# Designing a minibinder against a DUF3718 protein

The binder covers a mostly helical surface of a DUF3718 domain-containing protein from an Aeromonadales bacterium, where alanines and other nonpolar residues lie among charged side chains.

Target: MKVLKVVFLTTFLITLTTAKVEAADEAQRLISSLCDYAKGDNRSSMRKKLKQAHLKLRRIYGGVKCGPKEGFSGGSLLRISTYFGAFASAKYITQLIGGKAVGKPEKDGQTILQWTQALAASDPSKAEQLKPFIELYQSKAE

Starting binder, 71 residues: MDKELKEFFEFLKSLFKGEPSDEEKAARYLIIGSIFLKKSGKKEYKDKFYKLLKEEFGDHFDDYFDEDFLD

The predicted pose of the binder on its target:
């Protein structure tokens, strides 16, 4: 009786989970996956994930925010890619979102170029690895 | 208007109070909305969802959305 009531209540609660809550949870998992792939320089998996979801990164880029991780304080897909030296991911993202988006200031008022330059200045150990990123973002910011 | 879709749209709006820009909000509506529409399996929801987005974003709708994005 008690075991059956617990199973019934648990099953009932699961079936009452609304499609809207499920969609929000799945969206968060998708965002987390894109952030992990960007960090890991995994362009191939990022492309596959976007195709499976039938989503255009150009339209959703502003809504993909990555959490703090391993010294990175959080931010856009380009910021996490830059911080972790994920150049293939960064290049791929700029190709998908276009120069207008690359040149747009983010929430803190900095473009990805400005942010990357500030990172290079504040962390000399990253300065050399960030040169290709600075060149990429300068060439895309139109 | 379908009650389920209206409740979903009000749910979306409640998630992003305090968002600093319409661009960020629009992107999040697309991510979550796309998943919701696909899970619903109701093809008529696509056009109704875009009508709700047009109401919400007004003259700026075309800045953030392609009407065939979810096709």
């Amino acid at each position: 009786m008690k075991v059956l009531k617990v199973v019934f209540l648990t099953t009932f609660l699961i079936t009452l989970t609304t499609a809207k809550v499920e969609a929000a949870d799945e969206a968060q998992r998708l965002i987390s996956s894109l952030c992990d792939y960007a960090k890991g320089d995994n362009r191939s998996s990022m492309r596959k994930k976007l195709k499976q979801a039938h989503l255009k990164l150009r339209r959703i880029y502003g809504g993909v925010k990555c959490g703090p991780k391993e010294g990175f304080s959080g931010g856009s897909l380009l910021r996490i890619s830059t911080y972790f030296g994920a150049f293939a991911s960064a290049k791929y993202i700029t190709q998908l979102i276009g120069g207008k988006a690359v040149g747009k200031p983010e929430k803190d008022g900095q473009t990805i170029l400005q942010w990357t330059q500030a990172l290079a200045a504040s962390d000399p150990s990253k300065a050399e690895q960030l040169k290709p990123f600075i060149e990429l973002y300068q060439s895309k910011a139109e | 208007m379908d009650k389920e879709l209206k409740e979903f749209f009000e749910f979306l709006k409640s998630l992003f109070k305090g968002e600093p820009s319409d661009e960020e909000k629009a992107a999040r509506y697309l991510i979550i909305g796309s998943i919701f529409l696909k899970k619903s399996g109701k093809k008529e929801y696509k056009d109704k969802f875009y009508k709700l987005l047009k109401e919400e974003f007004g003259d700026h709708f075309d800045d953030y959305f392609d009407e065939d994005f979810l096709d």

All structures and outcomes here are computed, and none has been checked by experiment. Each variant is built from and compared with the current lead, initially the starting binder.

## 1. E23Q

Binder Glu23, in helix 2, forms a salt bridge with target Lys104. Is a colleague right to expect weaker binding from E23Q?

Yes, predicted binding is weaker, and the swap is dropped. Gln23 only grazes Lys104. Glutamine keeps the size but removes the charge, so the ion pair probably matters.

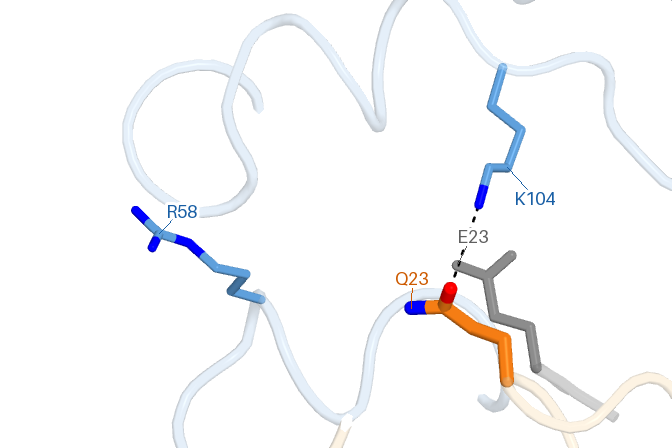
E23Q near target Arg58 and Lys104, with the old side chain gray, the new one orange and target residues blue. Only one of the repeated predictions is pictured each time, with dashes for its possible hydrogen bonds; some don't hold up in repeat predictions, and the text doesn't count them.

## 2. K39A

Binder Lys39, in helix 2, rests against target Glu22 and pairs with Glu26. Which is predicted to bind more tightly, K39A or the current lead?

The current lead, by a wide margin. Ala39 makes no lasting contact, probably because it has neither the reach nor the positive charge to engage these glutamates.

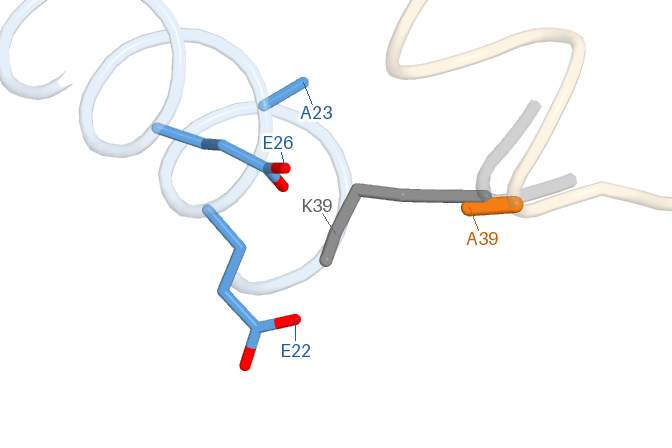
K39A beside target Glu22, Ala23 and Glu26.

## 3. F36L

Binder Phe36, in helix 2, lies against target Ala19, Lys20 and Ala23. Is F36L tolerated?

No, it fares far worse in the prediction and is discarded. The variant cannot be reliably placed on the target, so its contacts are unknown. A broad ring may cover this patch in a way leucine cannot.

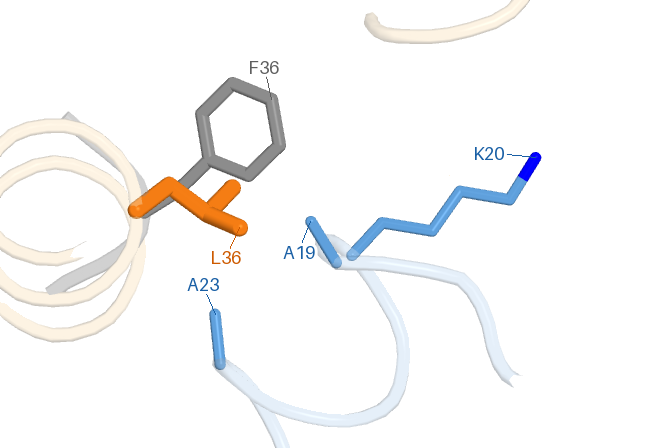
F36L, laid onto the earlier design's pose, with target Ala19, Lys20 and Ala23.

## 4. P20L+A27G+R28L+K38R

Binder loop residue Pro20 grazes target Lys107. In helix 2, Ala27 meets target Ile60 and Gly62, Arg28 hydrogen-bonds to the Gly63 backbone, and Lys38 bonds to the Ala53 backbone and touches His54. Do these swaps improve or worsen binding?

They improve predicted binding, and this variant becomes the current lead. Arg38 keeps the backbone bond and adds a salt bridge to target Glu26. Leu28 rests on Gly63 without a hydrogen bond, while Leu20 and Gly27 touch the target only lightly. Binder Glu19 gains a backbone bond to target Lys107, and binder Asp63 loses one to Arg59. The new ion pair may help, but no swap can be credited alone.

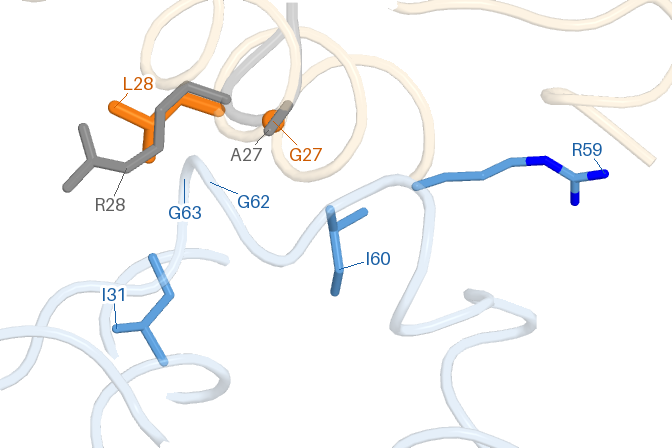
A27G and R28L with target Ile31, Arg59, Ile60, Gly62 and Gly63.

## 5. L30I

Binder Leu30, in helix 2, sits against target Arg59 and Ile60. A colleague suspects L30I binds more poorly; does it?

No, it is predicted to bind more strongly and takes over as the current lead. Ile30 has the same partners, so the contacts do not explain the gain. Its different branching may fit more snugly.

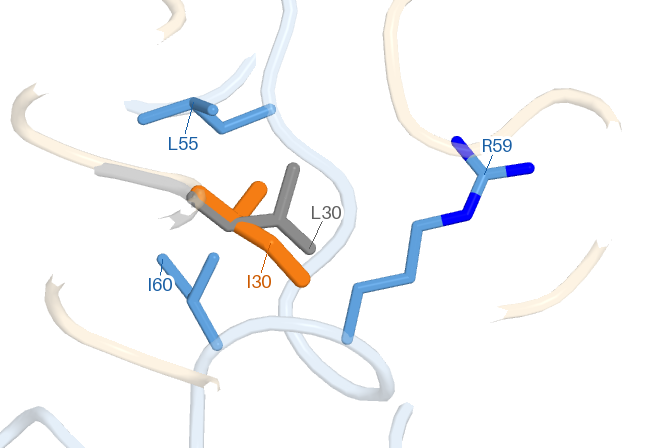
L30I beside target Leu55, Arg59 and Ile60.

## 6. E7Y

Binder Glu7, in helix 1, brushes target Lys20. Between E7Y and the current lead, which should bind more tightly?

The prediction favors the current lead. Tyr7 finds no stable partner. So small a change in contact explains little, though losing a negative charge near the lysine may contribute.

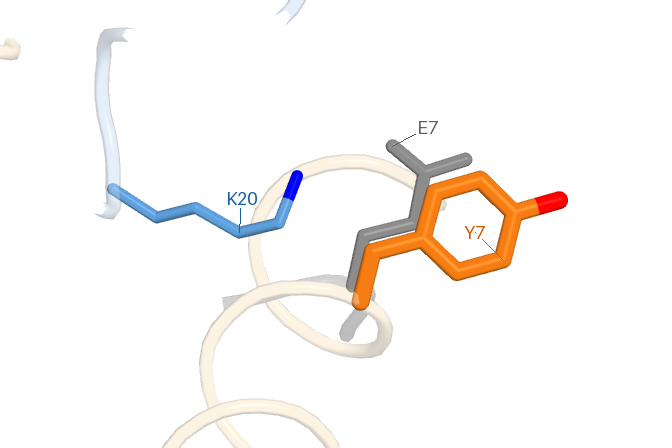
E7Y near target Lys20.

## 7. E24T+S34A+R38Q+F69W

In binder helix 2, Glu24 touches target Lys65 and pairs with Lys107, Ser34 skims Leu55, and Arg38 pairs with Glu26. Binder loop residue Phe69 skims target Arg59. Are these swaps tolerated together?

No, predicted affinity falls sharply, and they are dropped. Thr24 and Gln38 hydrogen-bond to the backbones of target Gly62 and Ala53, respectively, but their salt bridges are gone. Ala34 and Trp69 make only glancing contact. Lost charge pairing is a plausible cause, though the swaps cannot be separated.

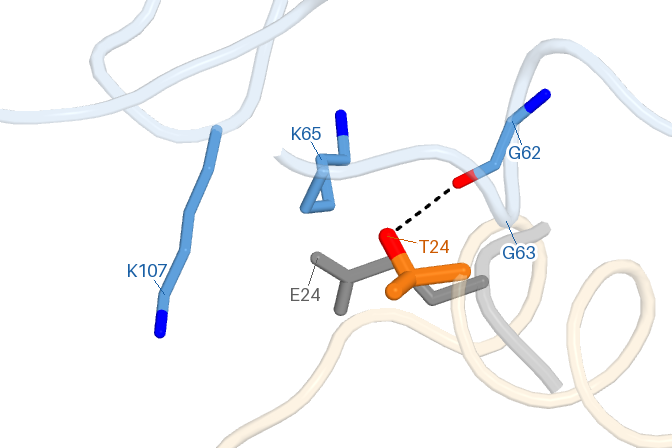
E24T with target Gly62, Gly63, Lys65 and Lys107.

## 8. D59E

Binder Asp59 sits in a loop without lasting target contact. Does D59E help or hurt?

Neither: the prediction looks neutral, and the current lead stays. Glu59 also makes no lasting contact, so a longer side chain of the same charge apparently changes little.

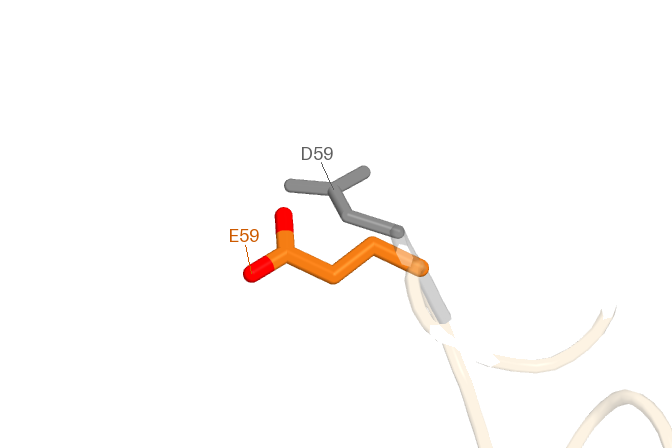
D59E, with no target residue close enough to draw.

## 9. K6I

Binder Lys6, in helix 1, does not engage the target. Would a colleague be right that K6I weakens binding?

No, predicted binding is comparable, and the swap is not kept. Ile6 is equally uninvolved, which probably explains why losing the charge goes unnoticed.

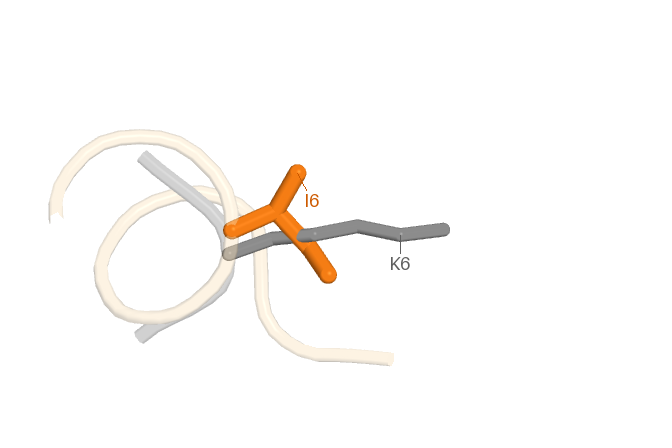
K6I, with no target residue near enough to show.

## 10. E24D+I32V+K39R+F69P

Binder Glu24 pairs with target Lys107, Ile32 covers Ala23 and Ala27, Lys39 pairs with Glu26, and Phe69 grazes Arg59. Which binds more tightly, this variant or the current lead?

The current lead is predicted to be far stronger. Asp24 pairs with target Lys65 instead, Val32 reaches only Ala23, and Pro69 loses touch. Arg39 bridges target Glu22 and Glu26 but approaches the like-charged Arg29, and binder Asp68 loses its bridge to Arg59. Reduced packing and charge repulsion could both contribute.

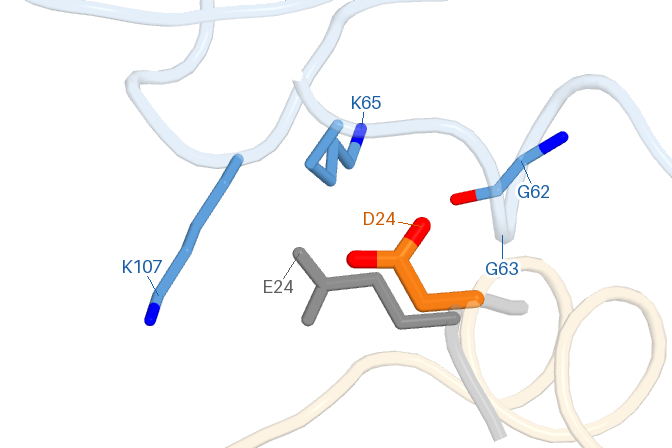
E24D with target Gly62, Gly63, Lys65 and Lys107.

## 11. D68Y

Binder loop residue Asp68 forms a salt bridge with target Arg59. Can D68Y be made without losing affinity?

No, modelled affinity falls, so Asp68 stays. Tyr68 makes no persistent contact, and binder Asp66 loses its bridge to target Arg58. Binder Phe69 settles against Arg59, but this apparently cannot replace the charge pairing.

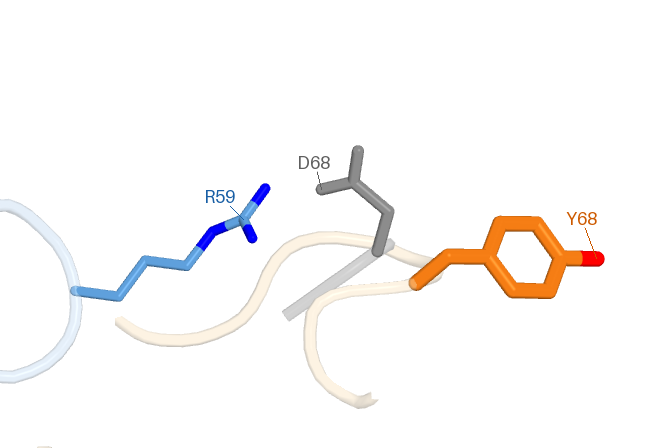
D68Y beside target Arg59.

## 12. I35A

Binder Ile35, in helix 2, spans target Ala23, Glu26 and Ala27. Does I35A improve or worsen binding?

It worsens predicted binding and is set aside. Ala35 reaches only Ala23, and binder Phe36 loses contact with that same residue. The target's small alanines probably need a larger nonpolar partner to fill the space above them.

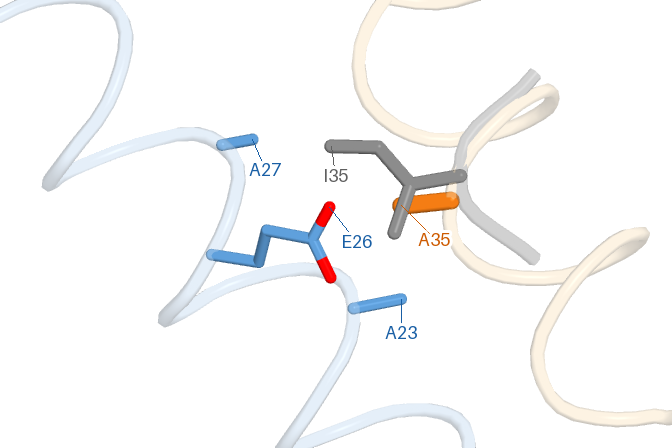
I35A with target Ala23, Glu26 and Ala27.

## 13. F11Y+D22L+Y50K+E55K

Binder Phe11, in helix 1, lies against target Lys20, Val21 and Ala24. Binder Asp22 in helix 2, and Tyr50 and Glu55 in helix 3, have no lasting target contact. Does this variant bind more poorly, as a colleague supposes?

No, computed binding is about the same, and the current lead stays. Tyr11 keeps Lys20 and Val21 but loses Ala24, while the other new residues remain uninvolved. Keeping an aromatic ring may preserve enough of the packing.

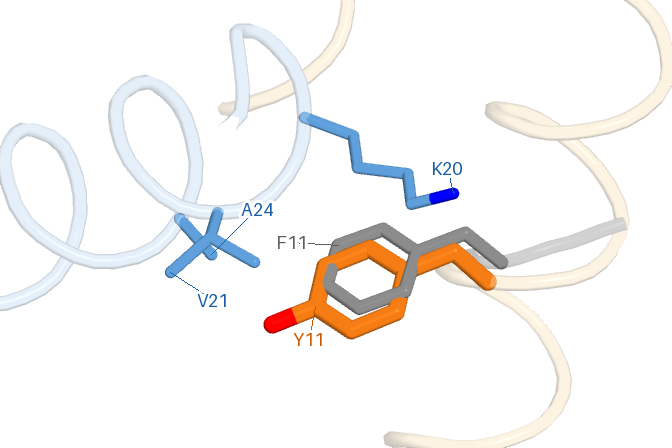
F11Y with target Lys20, Val21 and Ala24.

## 14. F8L+L15Q+I32M+F36Y

In binder helix 1, Phe8 meets target Lys20 and Leu15 skims Ala24. Binder Ile32 covers target Ala23 and Ala27, and Phe36 covers Ala19, Lys20 and Ala23. Is this variant or the current lead the tighter binder?

The current lead, according to the prediction. Leu8 keeps Lys20, and Gln15 and Met32 both meet Ala24. Met32 gives up Ala23 and Ala27, and Tyr36 also loses Ala23. Poorer coverage of these alanines may be responsible.

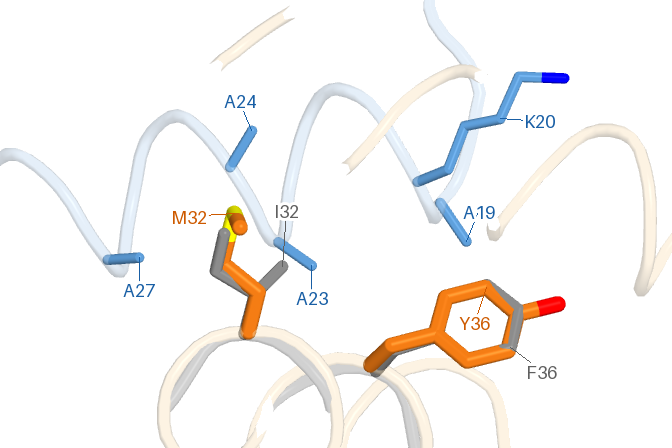
F36Y and I32M with target Ala19, Lys20, Ala23, Ala24 and Ala27.

## 15. E7Q+L15Y+G27K+F36Y

Binder Glu7 grazes target Lys20, Leu15 grazes Ala24, and Gly27 lightly touches Arg59, Ile60 and Gly63. Binder Phe36 covers target Ala19, Lys20 and Ala23. Does affinity survive these swaps?

No, the predicted loss is large, and none is kept. Gln7 and Tyr36 retain their predecessors' contacts, and Tyr15 hydrogen-bonds to target Gln28. Lys27 meets Ile60 and Gly62 but brings positive charge close to target Lys104, while binder Ile30 and Ile31 lose some packing. Crowding and repulsion at position 27 are plausible but unproven causes.

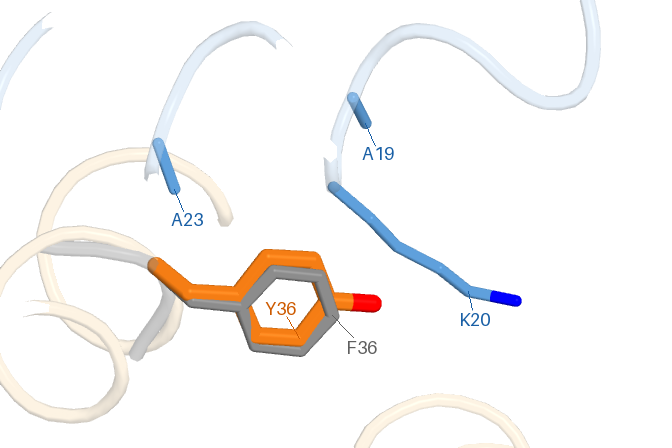
F36Y with target Ala19, Lys20 and Ala23.

## 16. I32M

Binder Ile32 lies over target Ala23 and Ala27. Is I32M alone helpful or harmful?

It harms predicted binding and is dropped. Met32 holds only Ala27, binder Phe36 loses target Lys20 and Ala23, and binder Phe11 loses Val21. Flexible methionine may seat the helix less well than branched isoleucine. This swap could also account for some of the loss in variant 14.

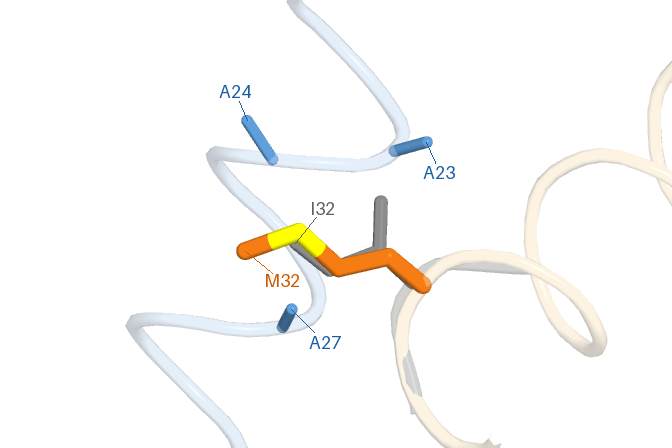
I32M with target Ala23, Ala24 and Ala27.

## 17. L28M+I32M+I35W+R38L

Binder Leu28 rests on target Gly63, Ile32 and Ile35 share Ala23 and Ala27, and Ile35 and Arg38 both meet Glu26, the arginine through a salt bridge. Is a colleague right to expect weaker binding from this variant?

Yes, predicted binding is much weaker, and the current lead stands. Met28, Met32 and Trp35 touch more of the target, but Leu38 loses contact, and binder Phe11 loses target Val21 and Ala24. The missing bridge, the bulky tryptophan and the previously unfavorable I32M may all contribute.

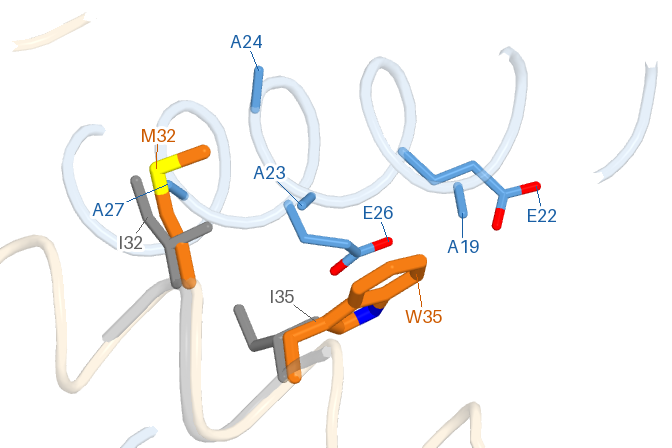
I35W and I32M with target Ala19, Glu22, Ala23, Ala24, Glu26 and Ala27.

## What this target wants

The best design is variant 5, carrying P20L+A27G+R28L+L30I+K38R. Its predicted binding is far better than the start's, with a confidently modelled interface.

Final binder: MDKELKEFFEFLKSLFKGELSDEEKAGLYIIIGSIFLRKSGKKEYKDKFYKLLKEEFGDHFDDYFDEDFLD

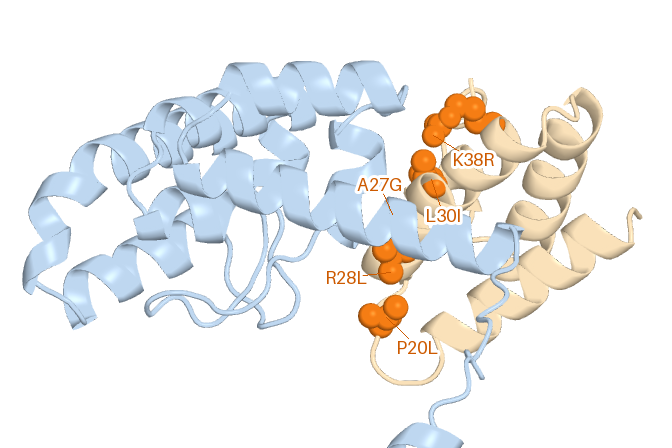
The final complex, with the target pale blue, the binder pale orange and side chains that differ from the start as orange spheres.

The predictions favor a nonpolar core built on binder helix 2. Isoleucines at 32 and 35 cover target Ala23 and Ala27, Phe36 covers Ala19, Lys20 and Ala23, and Ile30 and Ile31 meet target Ile60. Binder Phe8 and Phe11 add packing from helix 1, and tyrosine appears acceptable at 11.

Around this core, they favor complementary charges: binder Glu23 for target Lys104, Lys39 for Glu26, and Asp66 and Asp68 for the Arg58 and Arg59 patch. Binder Glu24 and Arg38 also form salt bridges, to Lys107 and Glu26, though neither is tested alone.

The predictions argue against removing these charges, shrinking binder Ile35 or Phe36, or placing methionine at 32 or tyrosine at 7. Lysine at 27 and tryptophan at 35 are suspect, but appear only in combinations. Swaps away from the interface bring no predicted gain, and extra contacts do not by themselves make a better design.